# Fitting an antibody to an OB-fold surface

How does an antibody grip a surface that mixes oily patches with charges? Our target, an OB-fold domain-containing protein from Mesorhizobium, presents methionines and aromatic rings beside charged side chains and backbone groups, which need new partners when they lose water.

The target sequence is: MQWVECSGNGRIYSYSVTRRGDPYAIAFVTLDEGPKMMTNIVDCPVDKIAIDQQVSVVFRDLEGVPTPMFRPSAAL

We start from this antibody Fv: VH: EVQLVQSGAEVKKPGESLRISCKGSGYKYTTTIITWVRQMPGKGLEWMGRIYPDDSATNYSPSFQGHVTISADKSISTAYLQWSSLKASDTAMYYCARPLGRLMFIFEYWGQGTLVTVSS VL: DIQMTQSPSSLSASVGDRVTITCRASQSTEYSPNWYQQKPGKAPKLLIYAFNLRPSGVPSRFSGSGSGTDFTLTISSLQPEDFATYYCQQFTVKFIYTFGQGTKVEIK

Predicted structure:
């Protein structure tokens, strides 16, 4: 699978919150295309993260490396 | 620039103790882990364990639990790998690494390696 | 525990050849491993992460693919600087990391 062919949408399959320093979440996200990836959940308080929550990719520049991270999909 | 600089090569005899070091720079040292990886001569990479320098919490690979000690001194941005009694089978290259940001499964930054030779 | 087995253990190929290295998981996984390159006397270097992403400076001739138990690193046109050993790496939510045993690529 290539990212240019990917919708960038998925659901949280599982996650773990670490509270060392500022809290953050490491998650497995199931992409709508089927595969899973391990990533961070961003733009969401860690206590609002839930299994099966819909998320969308956002690329963050981590130390010079564009990196796919996932944030809650907007709900309107 | 993120850098990990390791201590120099060591030549030791069986039964001796040893501590090797990995100094990080170019980032806030307490924001992520430091990981140690062994490579025996002519062999592949083996994950040994990691440390969270902020609180010194450690996790070891089951293959290395009880055989080495991982520690850190965050005041000087340095992690350590330590043996109380070296064996000839500890002869290997040892790398420290840290992940890209907080992605604990992607190792973007590596030290140059420390060669440890244990022979009688 | 998931074991990662690479094949072949070594190969020789000519400049310009398409090279394929396989990494097989002992159980089905639903995510792709990371791939690392290690040149003699040097630390490993990340080549591929997040399916087929390349860090800056990694040439586009390197690509990752696969699913289930079988994962592949492909070098579309082998170059002299690609003489190295290649490792796949898998991981778990408990942050247990396992490397494949490596595949040595030699240039004829």
């Amino acid at each position: 699978m290539q990212w240019v062919e990917c919708s960038g949408n998925g659901r949280i399959y599982s996650y773990s919150v670490t509270r060392r320093g500022d809290p953050y979440a490491i998650a497995f996200v199931t992409l709508d295309e089927g595969p899973k990836m391990m990533t961070n959940i961003v733009d969401c308080p860690v206590d609002k993260i839930a299994i099966d929550q819909q998320v969308s990719v956002v690329f963050r520049d981590l130390e010079g490396v564009p990196t796919p991270m996932f944030r809650p999909s907007a709900a309107l | 620039e993120v850098q990990l600089v390791q201590s120099g090569a060591e030549v030791k005899k069986p039964g001796e103790s040893l501590r090797i070091s990995c100094k990080g720079s170019g980032y806030k040292y307490t924001t992520t882990i430091i990981t140690w990886v062994r490579q025996m001569p002519g062999k592949g990479l083996e994950w040994m364990g990691r440390i969270y320098p902020d609180d010194s919490a450690t996790n070891y690979s089951p293959s290395f639990q009880g055989h080495v000690t991982i520690s850190a001194d965050k005041s000087i941005s340095t992690a350590y790998l330590q043996w109380s009694s070296l064996k000839a089978s500890d002869t290997a290259m040892y790398y420290c690494a840290r992940p890209l940001g907080r992605l604990m499964f992607i190792f973007e930054y590596w030290g140059q390696g420390t060669l440890v030779t244990v022979s009688s | 525990d998931i074991q990662m087995t690479q094949s072949p253990s070594s190969l020789s190929a000519s400049v310009g050849d398409r090279v394929t290295i396989t990494c097989r998981a002992s159980q089905s996984t639903e995510y792709s491993p990371n791939w690392y390159q290690q040149k003699p006397g040097k630390a490993p270097k990340l080549l591929i992460y997040a399916f087929n992403l390349r860090p800056s400076g990694v040439p586009s001739r390197f690509s990752g693919s696969g699913s289930g138990t079988d994962f592949t690193l492909t070098i579309s046109s082998l170059q002299p600087e690609d003489f190295a050993t290649y490792y796949c790496q898998q991981f778990t939510v408990k942050f247990i990391y396992t490397f494949g045993q490596g595949t040595k690529v030699e240039i004829k």

Numbering runs sequentially along each chain, and residues without a heavy-chain or light-chain label belong to the target. Every structure and outcome here is a computed prediction, not a laboratory measurement.

## 1. Light-chain E30L and S32N

The glutamate makes a salt bridge and a backbone hydrogen bond with Lys36, which the serine grazes. Is this variant predicted to bind more strongly than the start?

No, more weakly. Leucine keeps the backbone bond and meets Tyr13, but the salt bridge goes, and the asparagine finds no steady partner. A looser hold on Lys36 may be responsible.

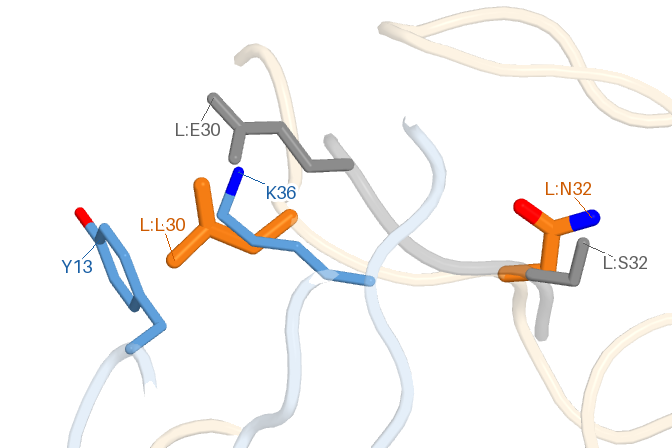
Light-chain E30L and S32N beside Tyr13 and Lys36, with old side chains gray, new ones orange and target residues blue. These views use one predicted model apiece and draw its polar contacts as dashes; the text goes by what most predictions agree on, which may be fewer bonds.

## 2. Heavy-chain Y109S, light-chain F51Y

The tyrosine hydrogen-bonds to Glu63, while the phenylalanine nestles among Met1, Trp3, Leu31, Pro35 and Met37. Do these mutations improve predicted binding?

No, they worsen it. The variant cannot be placed reliably, so we can only suspect the lost Glu63 contact or a hydroxyl in oily surroundings.

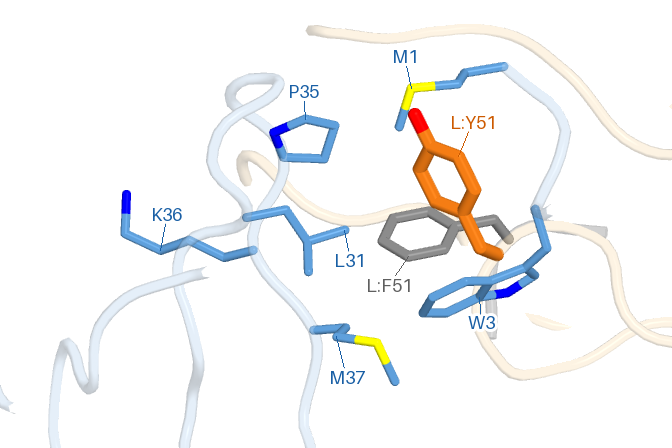
Light-chain F51Y among Met1, Trp3, Leu31, Pro35 and Met37.

## 3. Heavy-chain Y109F, light-chain T92S

The same tyrosine bonds to Glu63, and the threonine brushes Phe28 and Met38. What verdict would you give?

Neutral; predicted binding is flat. Phenylalanine still rests against Glu63, while serine makes no lasting contact. The tyrosine's hydrogen bond seems dispensable, but neither mutation is kept.

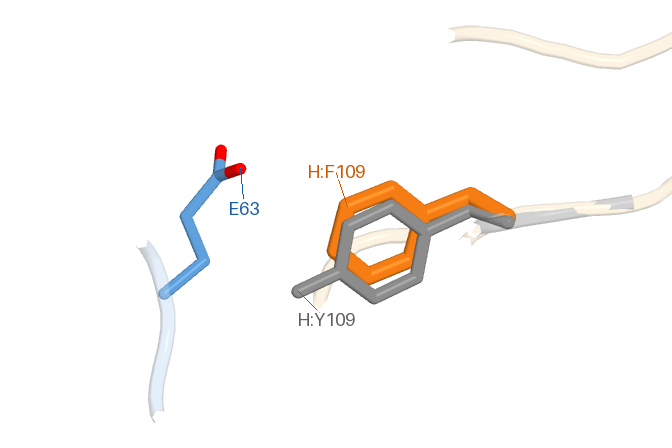
Heavy-chain Y109F beside Glu63.

## 4. Heavy-chain R98W, light-chain Y31R and F51M

The arginine pairs with Glu63, the tyrosine lies against Phe28 and Lys36, and the phenylalanine fills the Trp3 patch. Should we expect weaker or stronger binding?

Far weaker, the prediction says. No trustworthy arrangement emerges. Losing a salt bridge, putting positive charge near Lys36 and removing a well-packed ring could each contribute.

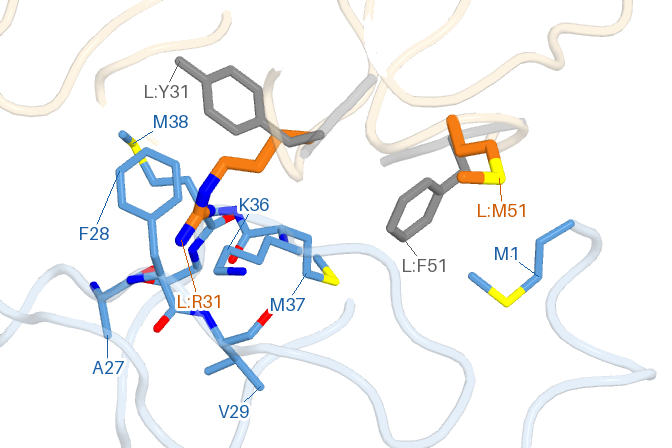
Light-chain F51M and Y31R, laid onto the earlier design's pose, near Met1, Phe28, Lys36 and Met37.

## 5. Heavy-chain D55G and L100T, light-chain L53V

The aspartate pairs with Arg20. The heavy-chain leucine touches Leu62 and Val65, the light-chain one Trp3 and Pro68. Better, worse or a tie?

Worse, as modelled. The new contacts are uncertain, though these smaller side chains plausibly sacrifice both charge pairing and hydrophobic cover.

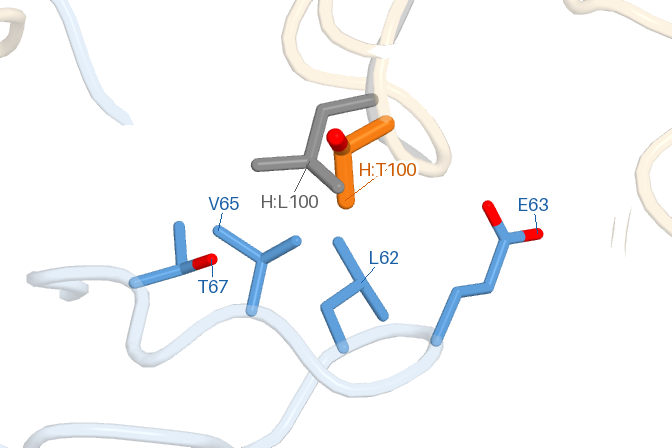
Heavy-chain L100T near Leu62, Glu63, Val65 and Thr67.

## 6. Heavy-chain Y52D, light-chain Y31N

The first tyrosine leans on Arg20, the second on Phes28's ring and on Lys36. Should replacing both worry us?

No, predicted binding holds level. Aspartate makes no steady contact, and asparagine retains only Lys36. Neither ring seems essential, but the start remains the best design so far.

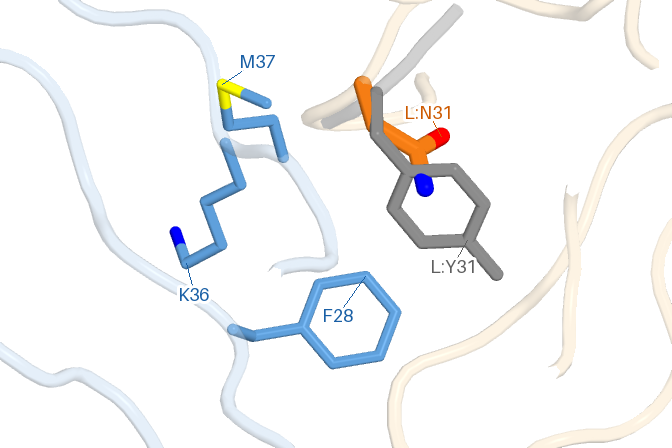
Light-chain Y31N beside Phe28, Lys36 and Met37.

## 7. Heavy-chain R102N and E108L

The arginine rests on Tyr24, and the glutamate skims Val65. Is this variant predicted to bind more strongly?

Yes, and both mutations carry forward. Asparagine keeps Tyr24 and adds a hydrogen bond to Asn40, while leucine still only skims Val65. The new bond may help, as may removing a charge beside a hydrophobic residue; this step cannot separate them.

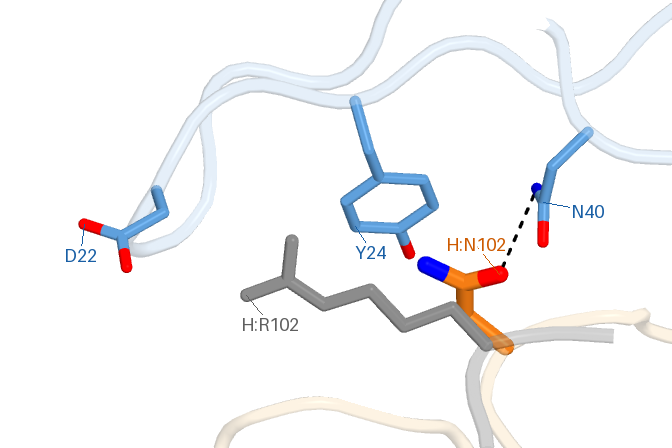
Heavy-chain R102N with Asp22, Tyr24 and Asn40.

## 8. Heavy-chain L100F, light-chain E30T and L53F

The heavy-chain leucine meets Leu62, Glu63 and Val65, the glutamate holds Lys36, and the light-chain leucine covers Trp3 and Pro68. Does predicted binding improve?

No, it declines. The rings reach further, to Thr67 and to Phe59 and Pro66 respectively, and threonine keeps the backbone bond to Lys36. Yet hydrogen bonds to Asn40 and Gln2 disappear elsewhere, perhaps because added bulk displaces neighbours.

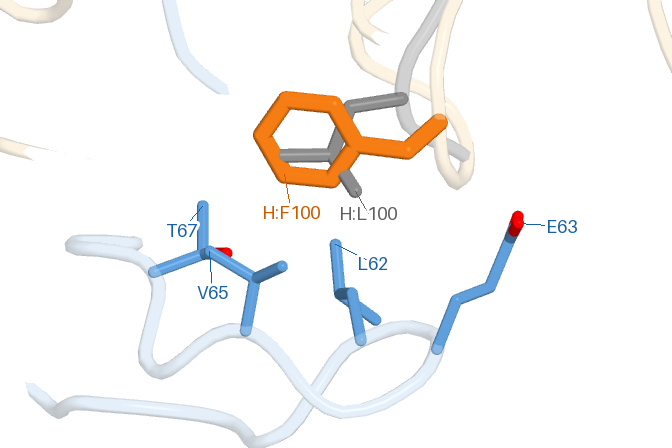
Heavy-chain L100F near Leu62, Glu63, Val65 and Thr67.

## 9. Heavy-chain L103S and F105Y

The leucine contacts Thr39, Asn40 and Leu62, and the phenylalanine sits on Met38. What is your verdict?

Favourable; predicted binding rises, and both mutations stay. Serine touches the target only lightly, tyrosine keeps Met38, and heavy-chain Asn102 gains a backbone hydrogen bond to Asn40. A smaller neighbour may let the loop settle, though the tyrosine could also contribute.

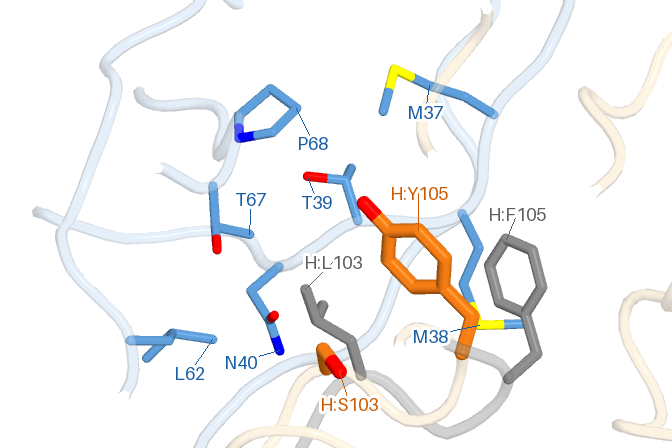
Heavy-chain L103S and F105Y near Met38, Thr39, Asn40 and Leu62.

## 10. Light-chain A50I and F91S

The alanine touches Pro68 and bonds to Trp3 through its backbone; the phenylalanine covers Phe28 and Met38. Weaker than the best design so far, or stronger?

Much weaker, by prediction. Isoleucine meets Trp3, Met37 and Pro68 but loses the hydrogen bond, and serine scarcely reaches Met38. Crowding one spot while uncovering another is a plausible cause.

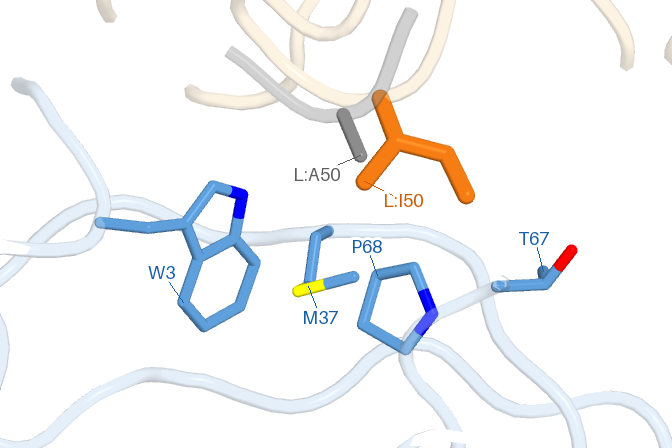
Light-chain A50I among Trp3, Met37, Thr67 and Pro68.

## 11. Heavy-chain L100Q, light-chain L53I

These leucines again start against Leu62, Glu63 and Val65, and against Trp3 and Pro68. Would you call this better, worse or tied?

Far worse, as computed. Glutamine hydrogen-bonds to Thr67 and the backbone of Leu62 and Val65, and isoleucine adds Phe59. Those bonds may not repay stripping water from an amide, and light-chain rings elsewhere lose contacts with Phe28 and Met38.

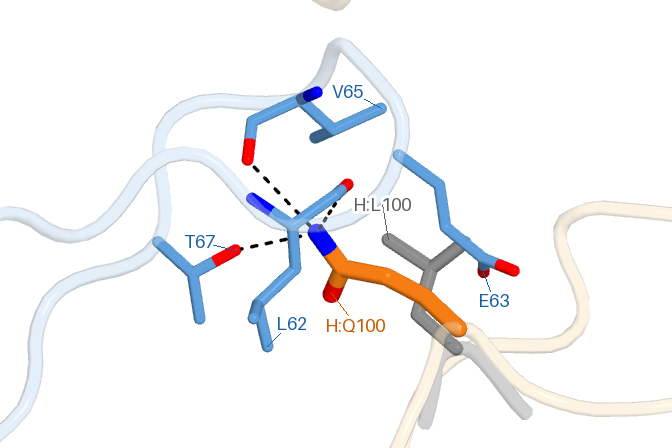
Heavy-chain L100Q with Leu62, Glu63, Val65 and Thr67.

## 12. Heavy-chain D55I and I106P

The aspartate forms a salt bridge with Arg20, and the isoleucine lies on Thr67. Is there cause for concern?

Yes, predicted binding falls sharply. Neither replacement holds a steady contact, although heavy-chain Asp54 takes over the salt bridge. Proline may also distort its loop, since heavy-chain Asn102 loses its backbone bond to Asn40.

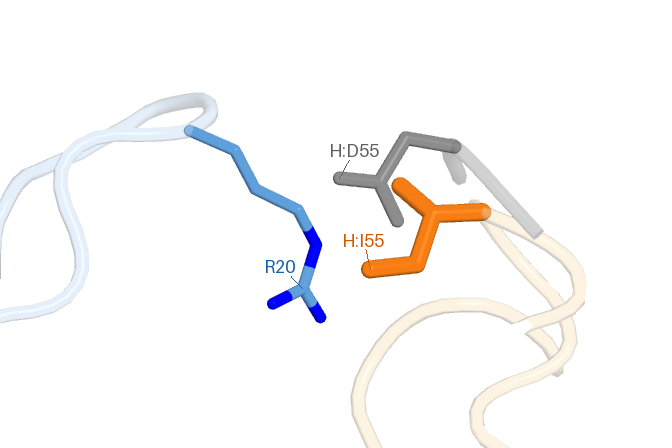
Heavy-chain D55I beside Arg20.

## 13. Light-chain N52A and V93L

The asparagine hydrogen-bonds to Gln2 and the Met1 backbone, while the valine touches Tyr13 and Phe28. Is stronger binding predicted?

No, weaker. Alanine gives up both bonds, and leucine keeps Phe28 but leaves Tyr13. Either loss could matter.

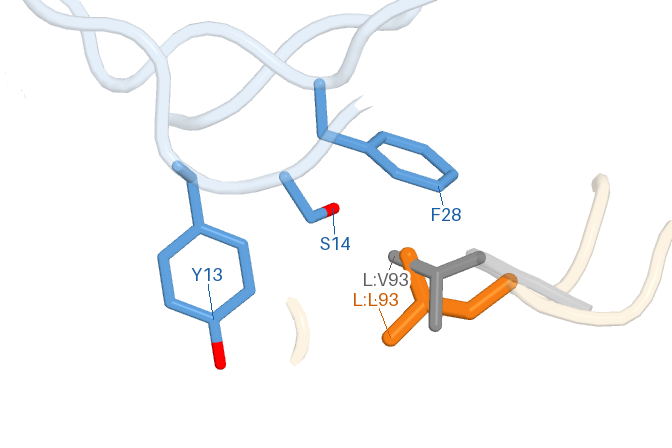
Light-chain V93L near Tyr13, Ser14 and Phe28.

## 14. Heavy-chain Y52T and G101Y

The tyrosine leans on Arg20, and the glycine's backbone bonds to Glu63. Does this pair improve modelled binding?

No, it is roughly neutral and is not kept. Threonine lets go of Arg20, while the new tyrosine preserves the backbone bond, which apparently does not require glycine.

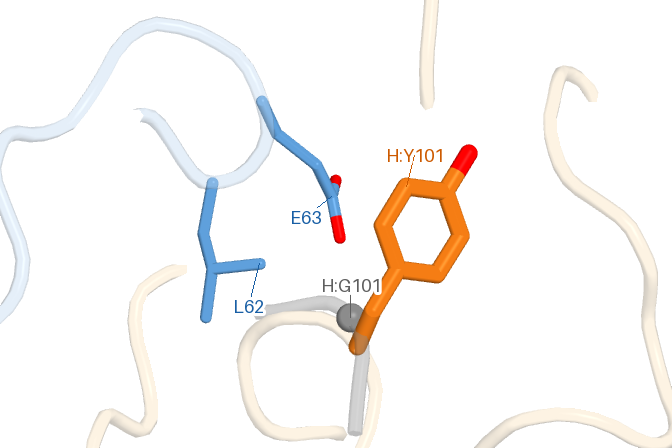
Heavy-chain G101Y beside Leu62 and Glu63.

## 15. Light-chain E30T and F95S

The glutamate's backbone pairs with that of Lys36, and the phenylalanine covers Ile26 and Met38. How would you judge this step?

Unfavourable; predicted binding drops. Threonine merely grazes Lys36, and serine has no steady partner. Exposed hydrophobic surface is a likely cost, though the threonine, also present in step 8, may share the blame.

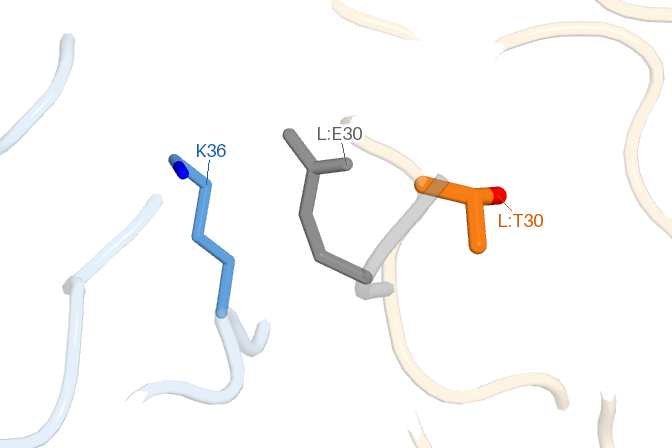
Light-chain E30T beside Lys36.

## 16. Light-chain Y31S, F91W and T92D

The tyrosine contacts Phe28 and Lys36. The phenylalanine covers Phe28 and Met38, which the threonine brushes. Weaker or stronger?

Stronger, the prediction says, and all three are kept. Serine hydrogen-bonds to the Lys36 backbone, tryptophan covers Phe28 and Met38, and aspartate just reaches Phe28. The broader ring and new bond are plausible contributors, but no mutation is tested alone.

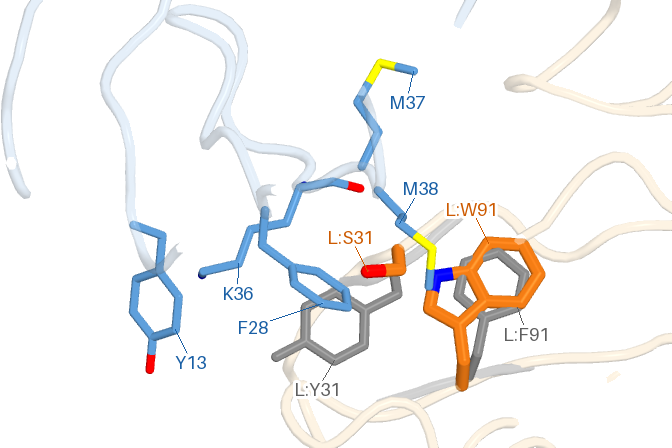
Light-chain Y31S and F91W near Phe28, Lys36 and Met38.

## 17. Heavy-chain T32Y, light-chain S32N

The threonine has no regular target contact, and the serine grazes Lys36. Better, worse or level?

Worse, as predicted. Tyrosine hardly reaches Glu63, and asparagine engages nothing steadily. These faint contacts explain little, although heavy-chain Ile106 loses Thr67 and light-chain S32N also accompanies the decline in step 1.

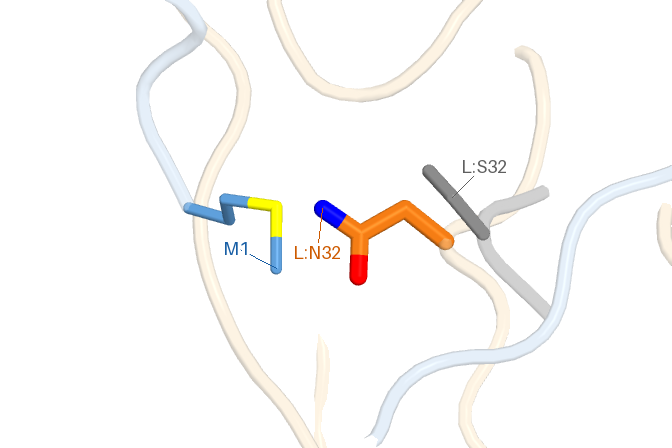
Light-chain S32N with Met1.

## What does this target want?

The best design overall comes from step 16 and is predicted to bind far better than the start, with moderate confidence in its interface. It carries heavy-chain R102N, L103S, F105Y and E108L, and light-chain Y31S, F91W and T92D.

Its sequence is: VH: EVQLVQSGAEVKKPGESLRISCKGSGYKYTTTIITWVRQMPGKGLEWMGRIYPDDSATNYSPSFQGHVTISADKSISTAYLQWSSLKASDTAMYYCARPLGNSMYIFLYWGQGTLVTVSS VL: DIQMTQSPSSLSASVGDRVTITCRASQSTESSPNWYQQKPGKAPKLLIYAFNLRPSGVPSRFSGSGSGTDFTLTISSLQPEDFATYYCQQWDVKFIYTFGQGTKVEIK

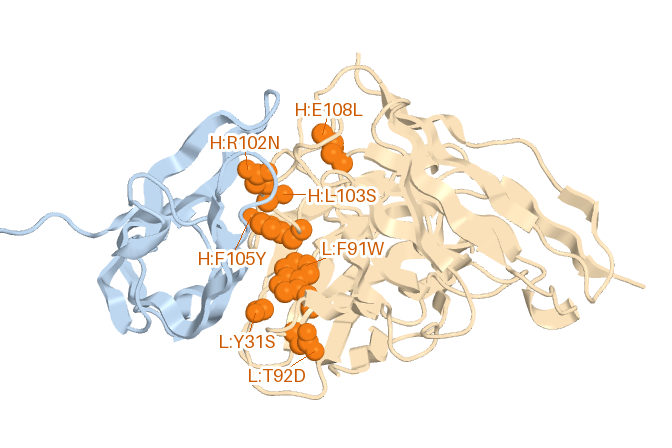
The final complex, with the target pale blue, the binder pale orange and side chains that differ from the start as orange spheres.

Because mutations come in groups, lessons about single positions are inferences. The predictions favour aromatic cover over Ile26, Phe28 and Met38, supplied by light-chain Trp91, light-chain Phe95 and heavy-chain Tyr105. Around Trp3 they favour the light-chain trio of small Ala50, aromatic Phe51 and aliphatic Leu53, and against Leu62 and Val65 they favour heavy-chain Leu100.

Short polar residues suit the hydrogen-bonding sites: heavy-chain Asn102 at Asn40, with small heavy-chain Ser103 alongside, light-chain Ser31 at the Lys36 backbone, and light-chain Asn52 at Gln2. Heavy-chain Asp55 and heavy-chain Arg98 answer the charges of Arg20 and Glu63.

The predictions discourage shrinking the rings over Met38, removing those charged partners, putting proline at heavy-chain position 106, or placing polar or bulkier residues at heavy-chain position 100. An added contact is a poor bargain when it disturbs those already in place.